# Mutating a minibinder against the immunity protein Imm1

The target is Imm1, an immunity protein from the bacterial family Intrasporangiaceae; the sequence used here may be one domain of it. The site spans several beta strands and their neighbouring loops, and a 66-residue minibinder meets it mainly with helices 3 and 4.

Target sequence: MGETWSMLDDERTLDGTEAAALVSAHVDGGRLTTYFQSDRGRLLTVVSNGVRAMVVLMDGAGDAGEHAVSPGAAGSSDGYVLENGQVDTYEDSDTIPLADAVAAVRSIIDDGGPPSGASWSVDR

Starting binder: MSVEEIFEKILENMTLEKVKELAEENPEAFLEFFERNKQELIKNLSYEEFEDVAGLYLRLWAERRR

The two are predicted to dock like this:
């Protein structure tokens, strides 16, 4: 039986297409942060500002995980709103365009990891 | 008390207050605690409480990387 994923606040199992659509729909509706967990203890976090996203994939215990990067991007962007009302600023090099984040969510959930050719930084 | 003893005390009776206190007193230890124990945090905190802890983790993590 393969790895199964759900949103942190909803036990319903999602495939990659459903999860990607939820991230898009959440951002469109003003919910800028989404958490997914797997039955193997992985945590996938997406925090958007509406145009870009911080995407962090954390594996099991003791693992700081990895996050999507945009090598060569300069500067920072604000407006990353977490559901508790916290508003963060992230370097653009530590985030990716929202469309790419949606694709990464699909790939992680359906294929077990980030898309081939995507740039990710291991955060150990 | 050692960092490992502090982690064990929190794991024995996890509350949002204890986790936030760790973050205030020792941000580096808090980052390690979250990374090592995220599943226990998810399991033992309410969703709203986890959102607070996860948000604090992301902010401190991002600040350290700059």
């Amino acid at each position: 039986m393969g790895e199964t994923w759900s949103m942190l606040d909803d036990e319903r199992t999602l495939d990659g297409t459903e999860a990607a659509a939820l991230v898009s729909a959440h951002v469109d509706g003003g919910r800028l942060t989404t958490y997914f967990q797997s039955d193997r203890g992985r945590l996938l976090t997406v925090v958007s500002n509406g145009v870009r996203a911080m995407v962090v994939l954390m594996d099991g215990a003791g693992d700081a995980g990895e996050h999507a990067v945009s090598p060569g991007a300069a500067g920072s962007s604000d407006g990353y709103v977490l559901e508790n009302g916290q508003v963060d600023t992230y370097e653009d090099s530590d985030t990716i365009p929202l469309a790419d984040a949606v694709a990464a969510v699909r790939s992680i959930i359906d294929d077990g990891g980030p898309p081939s050719g995507a740039s990710w930084s291991v955060d150990r | 008390m050692s960092v490992e003893e502090i982690f064990e005390k929190i794991l024995e009776n996890m509350t949002l207050e204890k986790v936030k206190e760790l973050a205030e007193e020792n941000p580096e230890a808090f980052l390690e605690f979250f990374e090592r124990n995220k599943q226990e945090l998810i399991k033992n905190l309410s969703y709203e409480e986890f959102e607070d802890v996860a948000g604090l983790y992301l902010r401190l993590w991002a600040e350290r990387r700059r």

Each candidate adds one mutation to the running best, initially the starting binder, and is compared with it. All structures and binding outcomes are in silico predictions, not measurements.

## Candidate 1: R36K

Problem: What does exchanging one positive side chain for another in helix 3 do?

Solution: R36K leaves predicted binding about the same and is not kept. Arginine and lysine both only graze the target's Gly62, so there is probably little to gain or lose.

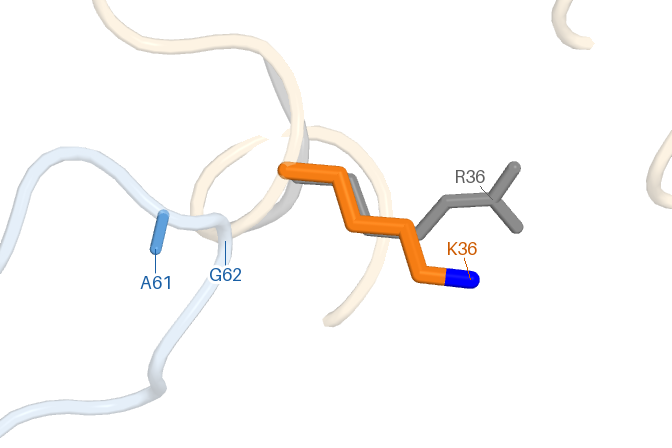
R36K near target Ala61 and Gly62, with the old side chain gray, the new one orange and target residues blue. These views use one predicted model apiece and draw its polar contacts as dashes; only those that persist from model to model count as bonds in the text.

## Candidate 2: E51D

Problem: What happens when an acidic side chain in helix 4 becomes a carbon shorter?

Solution: E51D outperforms the start in silico and becomes the running best. The binder's Glu51 lies against the target's Glu83, bringing like charges together. Asp51 still touches Glu83, but hydrogen bonds to target Tyr35 and the backbone of Glu83 and Asn84. Both it and binder Tyr47 now rest against Tyr35. The shorter reach seems to trade repulsion for well-placed hydrogen bonds.

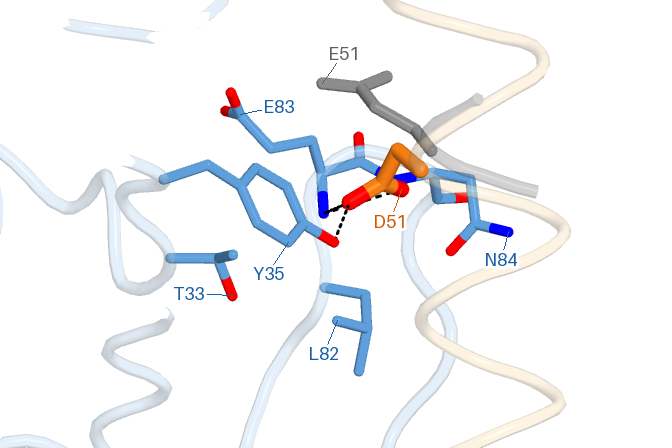
E51D with target Thr33, Tyr35, Leu82, Glu83 and Asn84.

## Candidate 3: D52Y

Problem: How does tyrosine fare in place of the neighbouring aspartate?

Solution: D52Y is a poorer predicted binder and is dropped. The binder's Asp52 hydrogen bonds to Asn84 in a target loop, whereas Tyr52 hardly reaches that residue. The large ring appears to offer no useful contact in exchange.

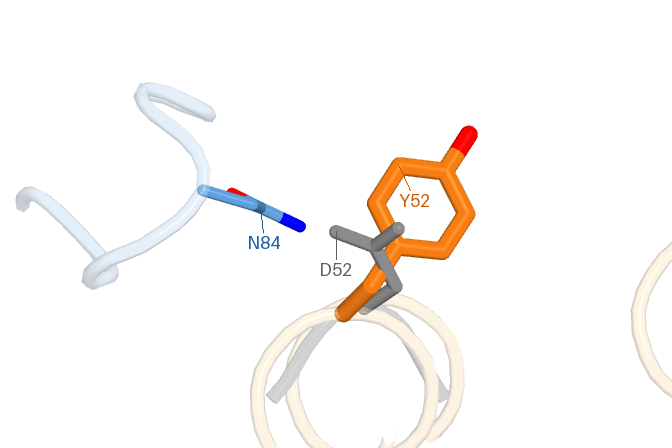
D52Y beside target Asn84.

## Candidate 4: L58H

Problem: What does a polar ring do in place of a helix 4 leucine?

Solution: L58H is predicted to destabilize the complex, so leucine stays. The binder's Leu58 lightly brushes a mostly hydrophobic target patch of Thr45, Val47, Val56, Leu82 and Tyr90. His58 sits closer against Thr45, Met54 and Val56, while binder Trp61 loses its contact with Met54. Burying a polar ring here may cost more than the closer fit returns.

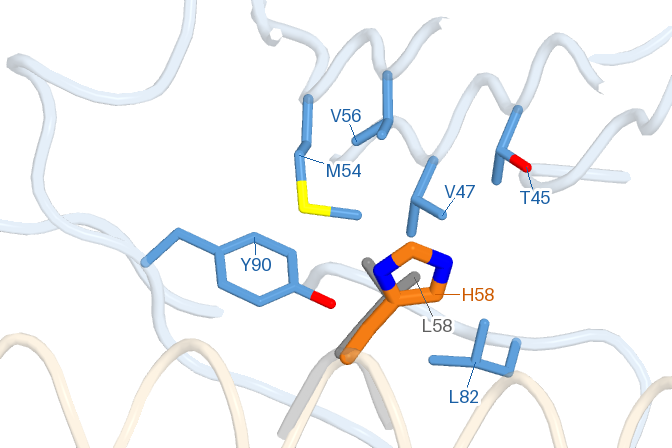
L58H among target Thr45, Val47, Met54, Val56, Leu82 and Tyr90.

## Candidate 5: D51W

Problem: How does a large aromatic compare with aspartate at binder position 51?

Solution: D51W underperforms in silico and is discarded. Tryptophan still leans on the target's Tyr35 and Glu83, but the aspartate's hydrogen bonds vanish. Binder Tyr47 also loses its contacts with both residues, including its hydrogen bond to Glu83. Bulk apparently cannot replace this polar network.

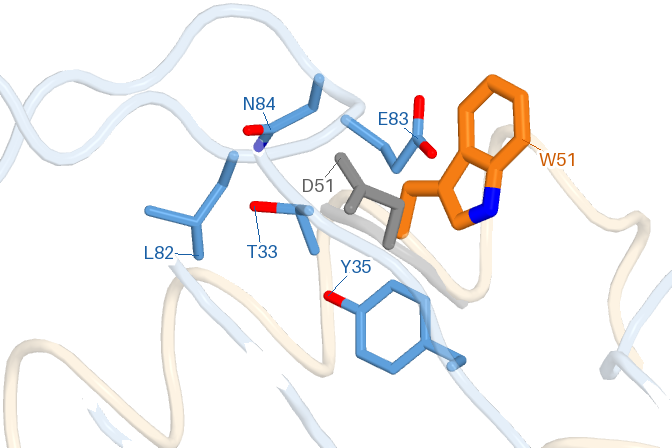
D51W with target Thr33, Tyr35, Leu82, Glu83 and Asn84.

## Candidate 6: L58K

Problem: What if binder position 58 carries a flexible, positive side chain?

Solution: L58K is a far poorer predicted binder, and Leu58 remains. Lysine hydrogen bonds to the target's Thr45, but its charge enters largely nonpolar surroundings, where shedding water is probably costly. Elsewhere, binder Phe50 loses contact with target Tyr35, and binder Arg59 loses its hydrogen bond to the backbone of target Val87.

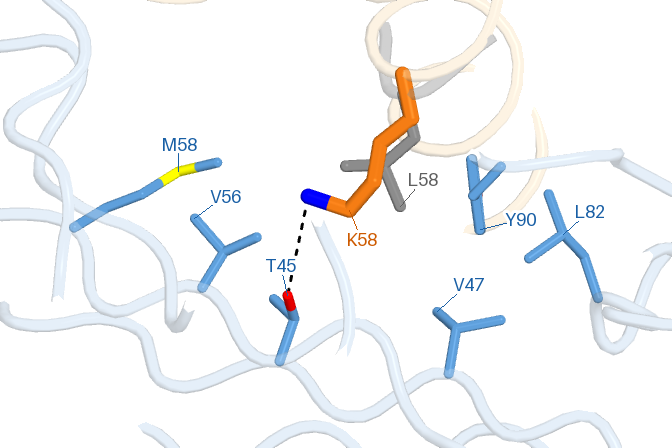
L58K among target Thr45, Val47, Val56, Met58, Leu82 and Tyr90.

## Candidate 7: Q39F

Problem: What follows from replacing a helix 3 glutamine with phenylalanine?

Solution: Q39F underperforms the running best in silico and is set aside. The binder's Gln39 touches target Gly41 and hydrogen bonds to its backbone. Phenylalanine keeps the contact but cannot form the bond, which may leave that backbone without a polar partner.

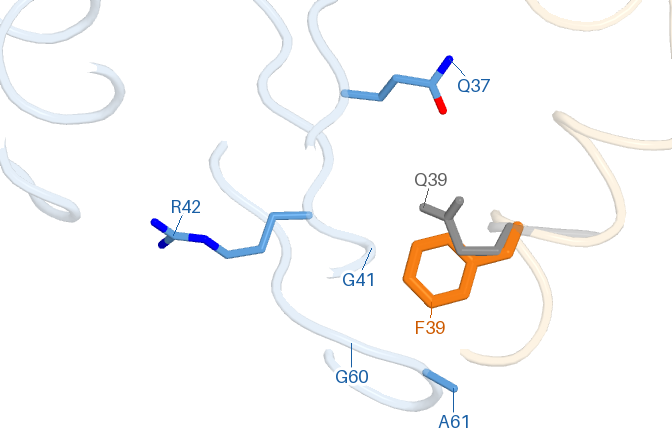
Q39F near target Gln37, Gly41, Arg42, Gly60 and Ala61.

## Candidate 8: F50Y

Problem: Does adding a hydroxyl to a helix 4 phenylalanine matter?

Solution: F50Y makes little difference to predicted binding, so Phe50 stays. Either ring nestles against the target's Leu8 and Tyr35, and the hydroxyl finds no hydrogen bond across the interface. Binder Ile42 gains a contact with target Leu43, without evident benefit.

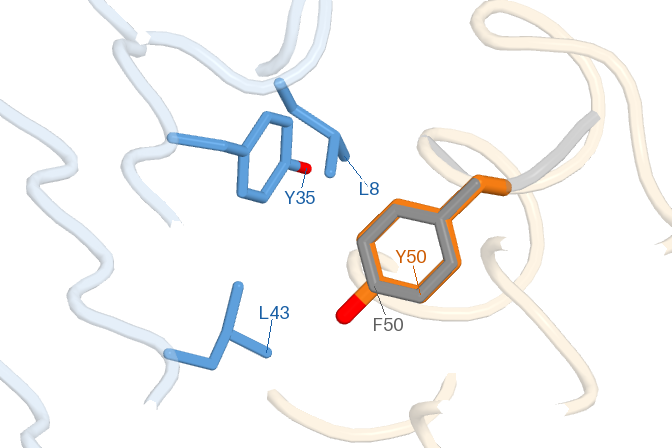
F50Y with target Leu8, Tyr35 and Leu43.

## Candidate 9: Y47F

Problem: Does removing the hydroxyl from a tyrosine one turn away matter?

Solution: Y47F is predicted to destabilize the complex and is not adopted. The ring still contacts the target's Leu8, Asp9, Tyr35 and Glu83, but the hydrogen bonds to target Arg31 and Glu83 disappear. With the packing preserved, those bonds are the likely difference.

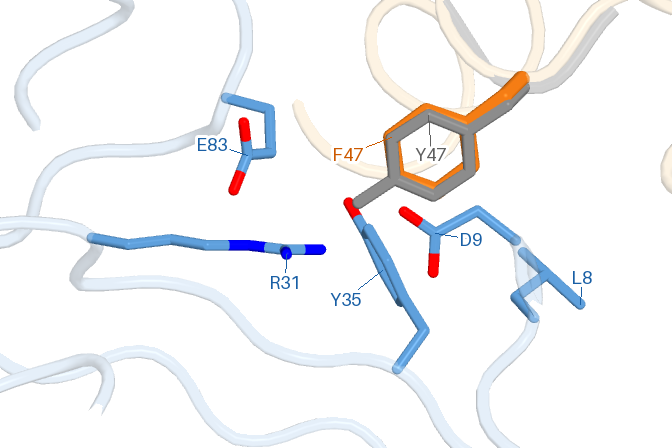
Y47F with target Leu8, Asp9, Arg31, Tyr35 and Glu83.

## Candidate 10: G55N

Problem: What happens when the glycine in helix 4 acquires an amide side chain?

Solution: G55N underperforms by a wide margin in silico, so glycine stays. The binder's Gly55 makes a backbone hydrogen bond to target Gln86. Asn55 instead touches target Leu82 and bonds to Asn84, while binder Arg59 loses its bond to the backbone of target Val87. Glycine plausibly allows a close approach that asparagine obstructs.

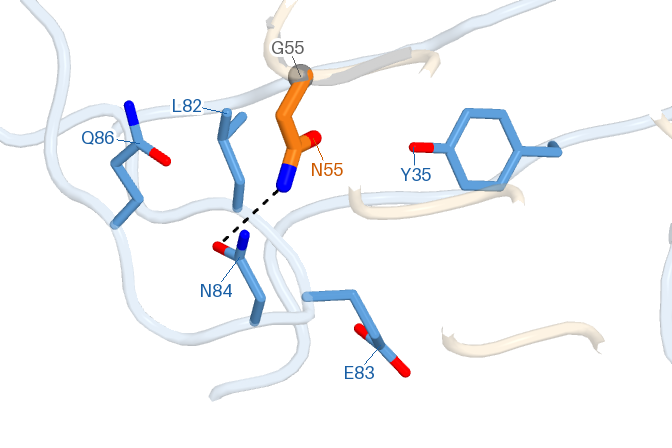
G55N with target Tyr35, Leu82, Glu83, Asn84 and Gln86.

## Candidate 11: F34Y

Problem: How does tyrosine compare with phenylalanine in helix 3?

Solution: F34Y is about level with the running best in silico and is not carried forward. Both rings lie against the target's Met58, a common aromatic pairing with methionine, and the hydroxyl adds no contact.

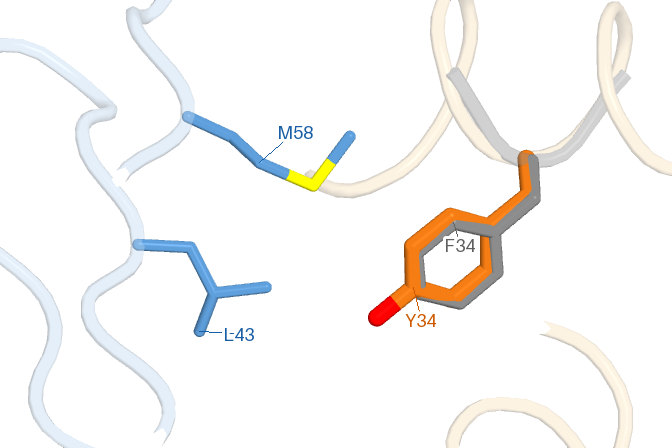
F34Y beside target Leu43 and Met58.

## Candidate 12: D52V

Problem: What does a small, branched, nonpolar residue do at binder position 52?

Solution: D52V is predicted to stabilize the complex and joins E51D in the running best. Valine gives up the aspartate's hydrogen bond to target Asn84 and rests against that residue instead. Binder Asp51 gains its own further bond to Asn84 and a contact with target Leu82. Tyrosine also loses the original bond yet fares worse, so valine's advantage may lie in fitting compactly while Asp51 takes over the polar role.

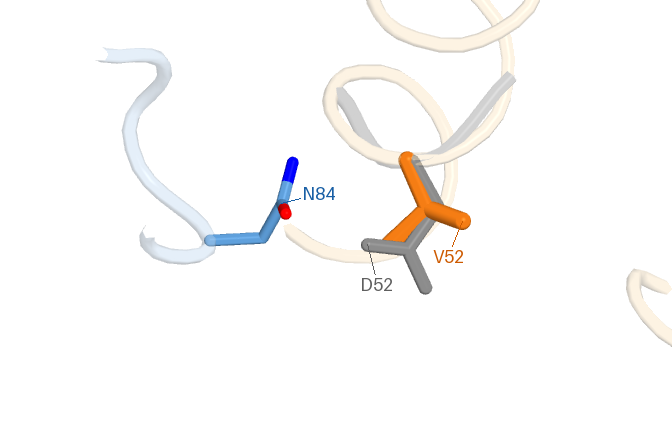
D52V beside target Asn84.

## Candidate 13: K38W

Problem: What comes of exchanging a helix 3 lysine for tryptophan?

Solution: K38W is a better predicted binder, making K38W/E51D/D52V the running best. The binder's Lys38 lies along target Leu43 and Met58 and hydrogen bonds to the backbone of Asp59. Trp38 keeps that bond and covers Gly41, Arg42, Leu43 and Asp59. Binder Glu35 and Arg36 settle against target Asp63 and Gly62 respectively, although binder Gln39 loses its bond to Gly41. The broad ring probably suits this surface better than a flexible, charged chain.

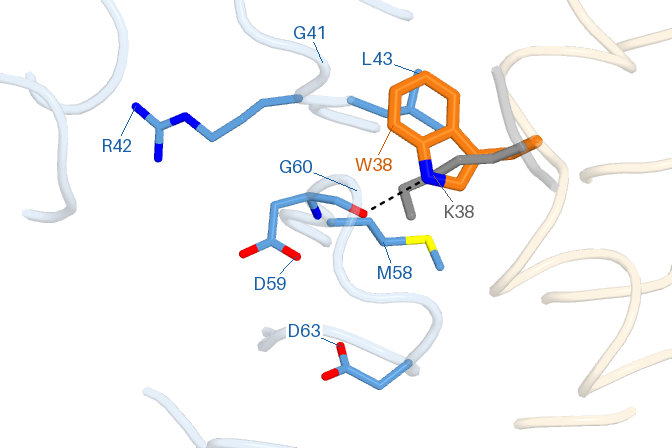
K38W with target Gly41, Arg42, Leu43, Met58 and Asp59.

## Candidate 14: R66W

Problem: What comes of exchanging the binder's C-terminal arginine for tryptophan?

Solution: R66W underperforms in silico and is left behind. Arg66, just beyond helix 4, forms a salt bridge with the target's Glu91. Tryptophan lies against target Tyr90 and Glu91, and binder Asp51 and Arg59 add contacts, but these apparently do not repay the lost charge pair.

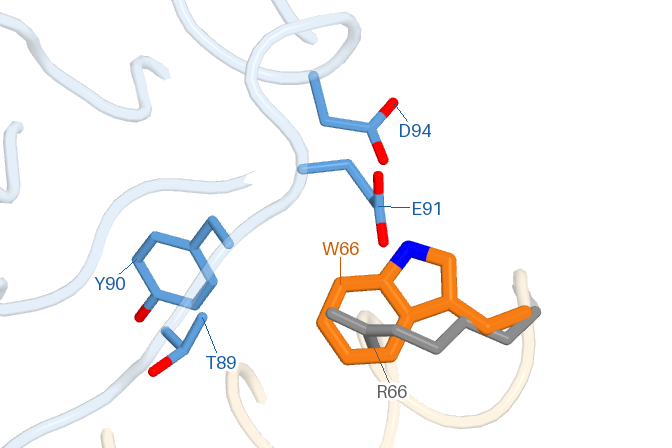
R66W near target Thr89, Tyr90, Glu91 and Asp94.

## Candidate 15: W38F

Problem: How does a smaller aromatic fare at binder position 38?

Solution: W38F leaves predicted binding essentially unchanged, and Trp38 is retained. Phenylalanine contacts the target's Leu43, Met58 and Gly60 and lacks the bond to Asp59, while binder Gln39 regains its bond to the backbone of target Gly41. These changes may offset each other, suggesting that either ring can serve.

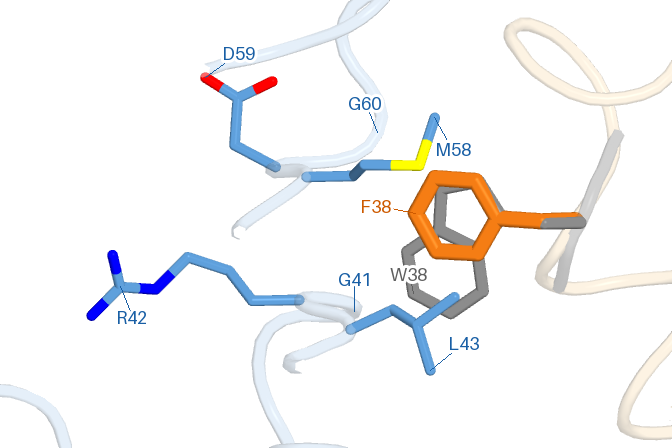
W38F with target Gly41, Arg42, Leu43, Met58, Asp59 and Gly60.

## Candidate 16: Y47Q

Problem: What if a flexible amide replaces the binder's Tyr47?

Solution: Y47Q is predicted to destabilize the complex greatly and is rejected. Glutamine touches only target Asp9, losing the rest of the ring's packing and the bonds to Arg31 and Glu83. Binder Asp51 also loses its hold on target Tyr35 and Leu82 and ends up near the like charge of Glu83. Alongside the milder loss from Y47F, this suggests that both ring and hydroxyl contribute.

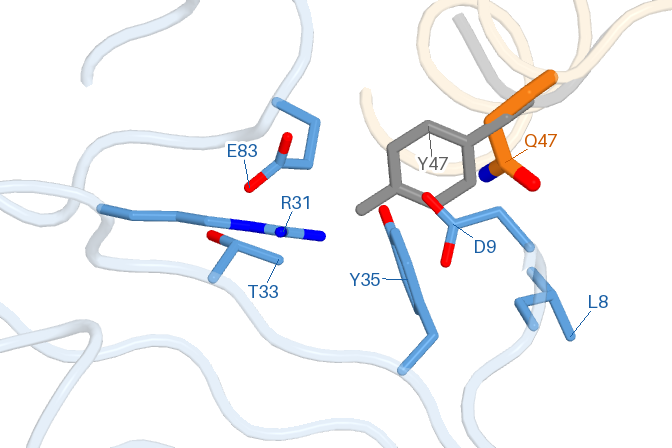
Y47Q with target Leu8, Asp9, Arg31, Thr33, Tyr35 and Glu83.

## The final design: K38W/E51D/D52V

The overall best is a far better predicted binder than the start, and its interface is modelled with confidence.

Final sequence: MSVEEIFEKILENMTLEKVKELAEENPEAFLEFFERNWQELIKNLSYEEFDVVAGLYLRLWAERRR

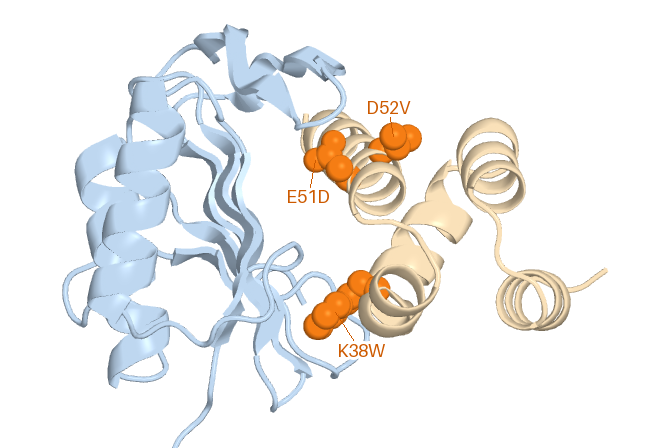
The final complex, with the target pale blue, the binder pale orange and the side chains of K38W/E51D/D52V as orange spheres.

## What Imm1 wants from a binder

The predictions favor a precise polar network around the target's Tyr35, Glu83 and Asn84. On the binder, this means tyrosine at 47 for its ring and hydroxyl, a short aspartate at 51 for its hydrogen bonds, and a compact valine at 52. Further along, they favor glycine at 55, a nonpolar leucine at 58, and arginine at 66 to pair with target Glu91. Binder Arg59 and Arg65 also form modelled salt bridges, though neither is varied here.

On helix 3, the predictions favor an aromatic at 38, either tryptophan or phenylalanine, against target Leu43. Binder positions 34 and 50 accept phenylalanine or tyrosine, and 36 accepts arginine or lysine.

The changes most worth avoiding, judged by their predicted losses, are glutamine at 47, asparagine at 55 and lysine at 58. The predictions also disfavor phenylalanine at 39 or 47, tryptophan at 51 or 66, tyrosine at 52 and histidine at 58.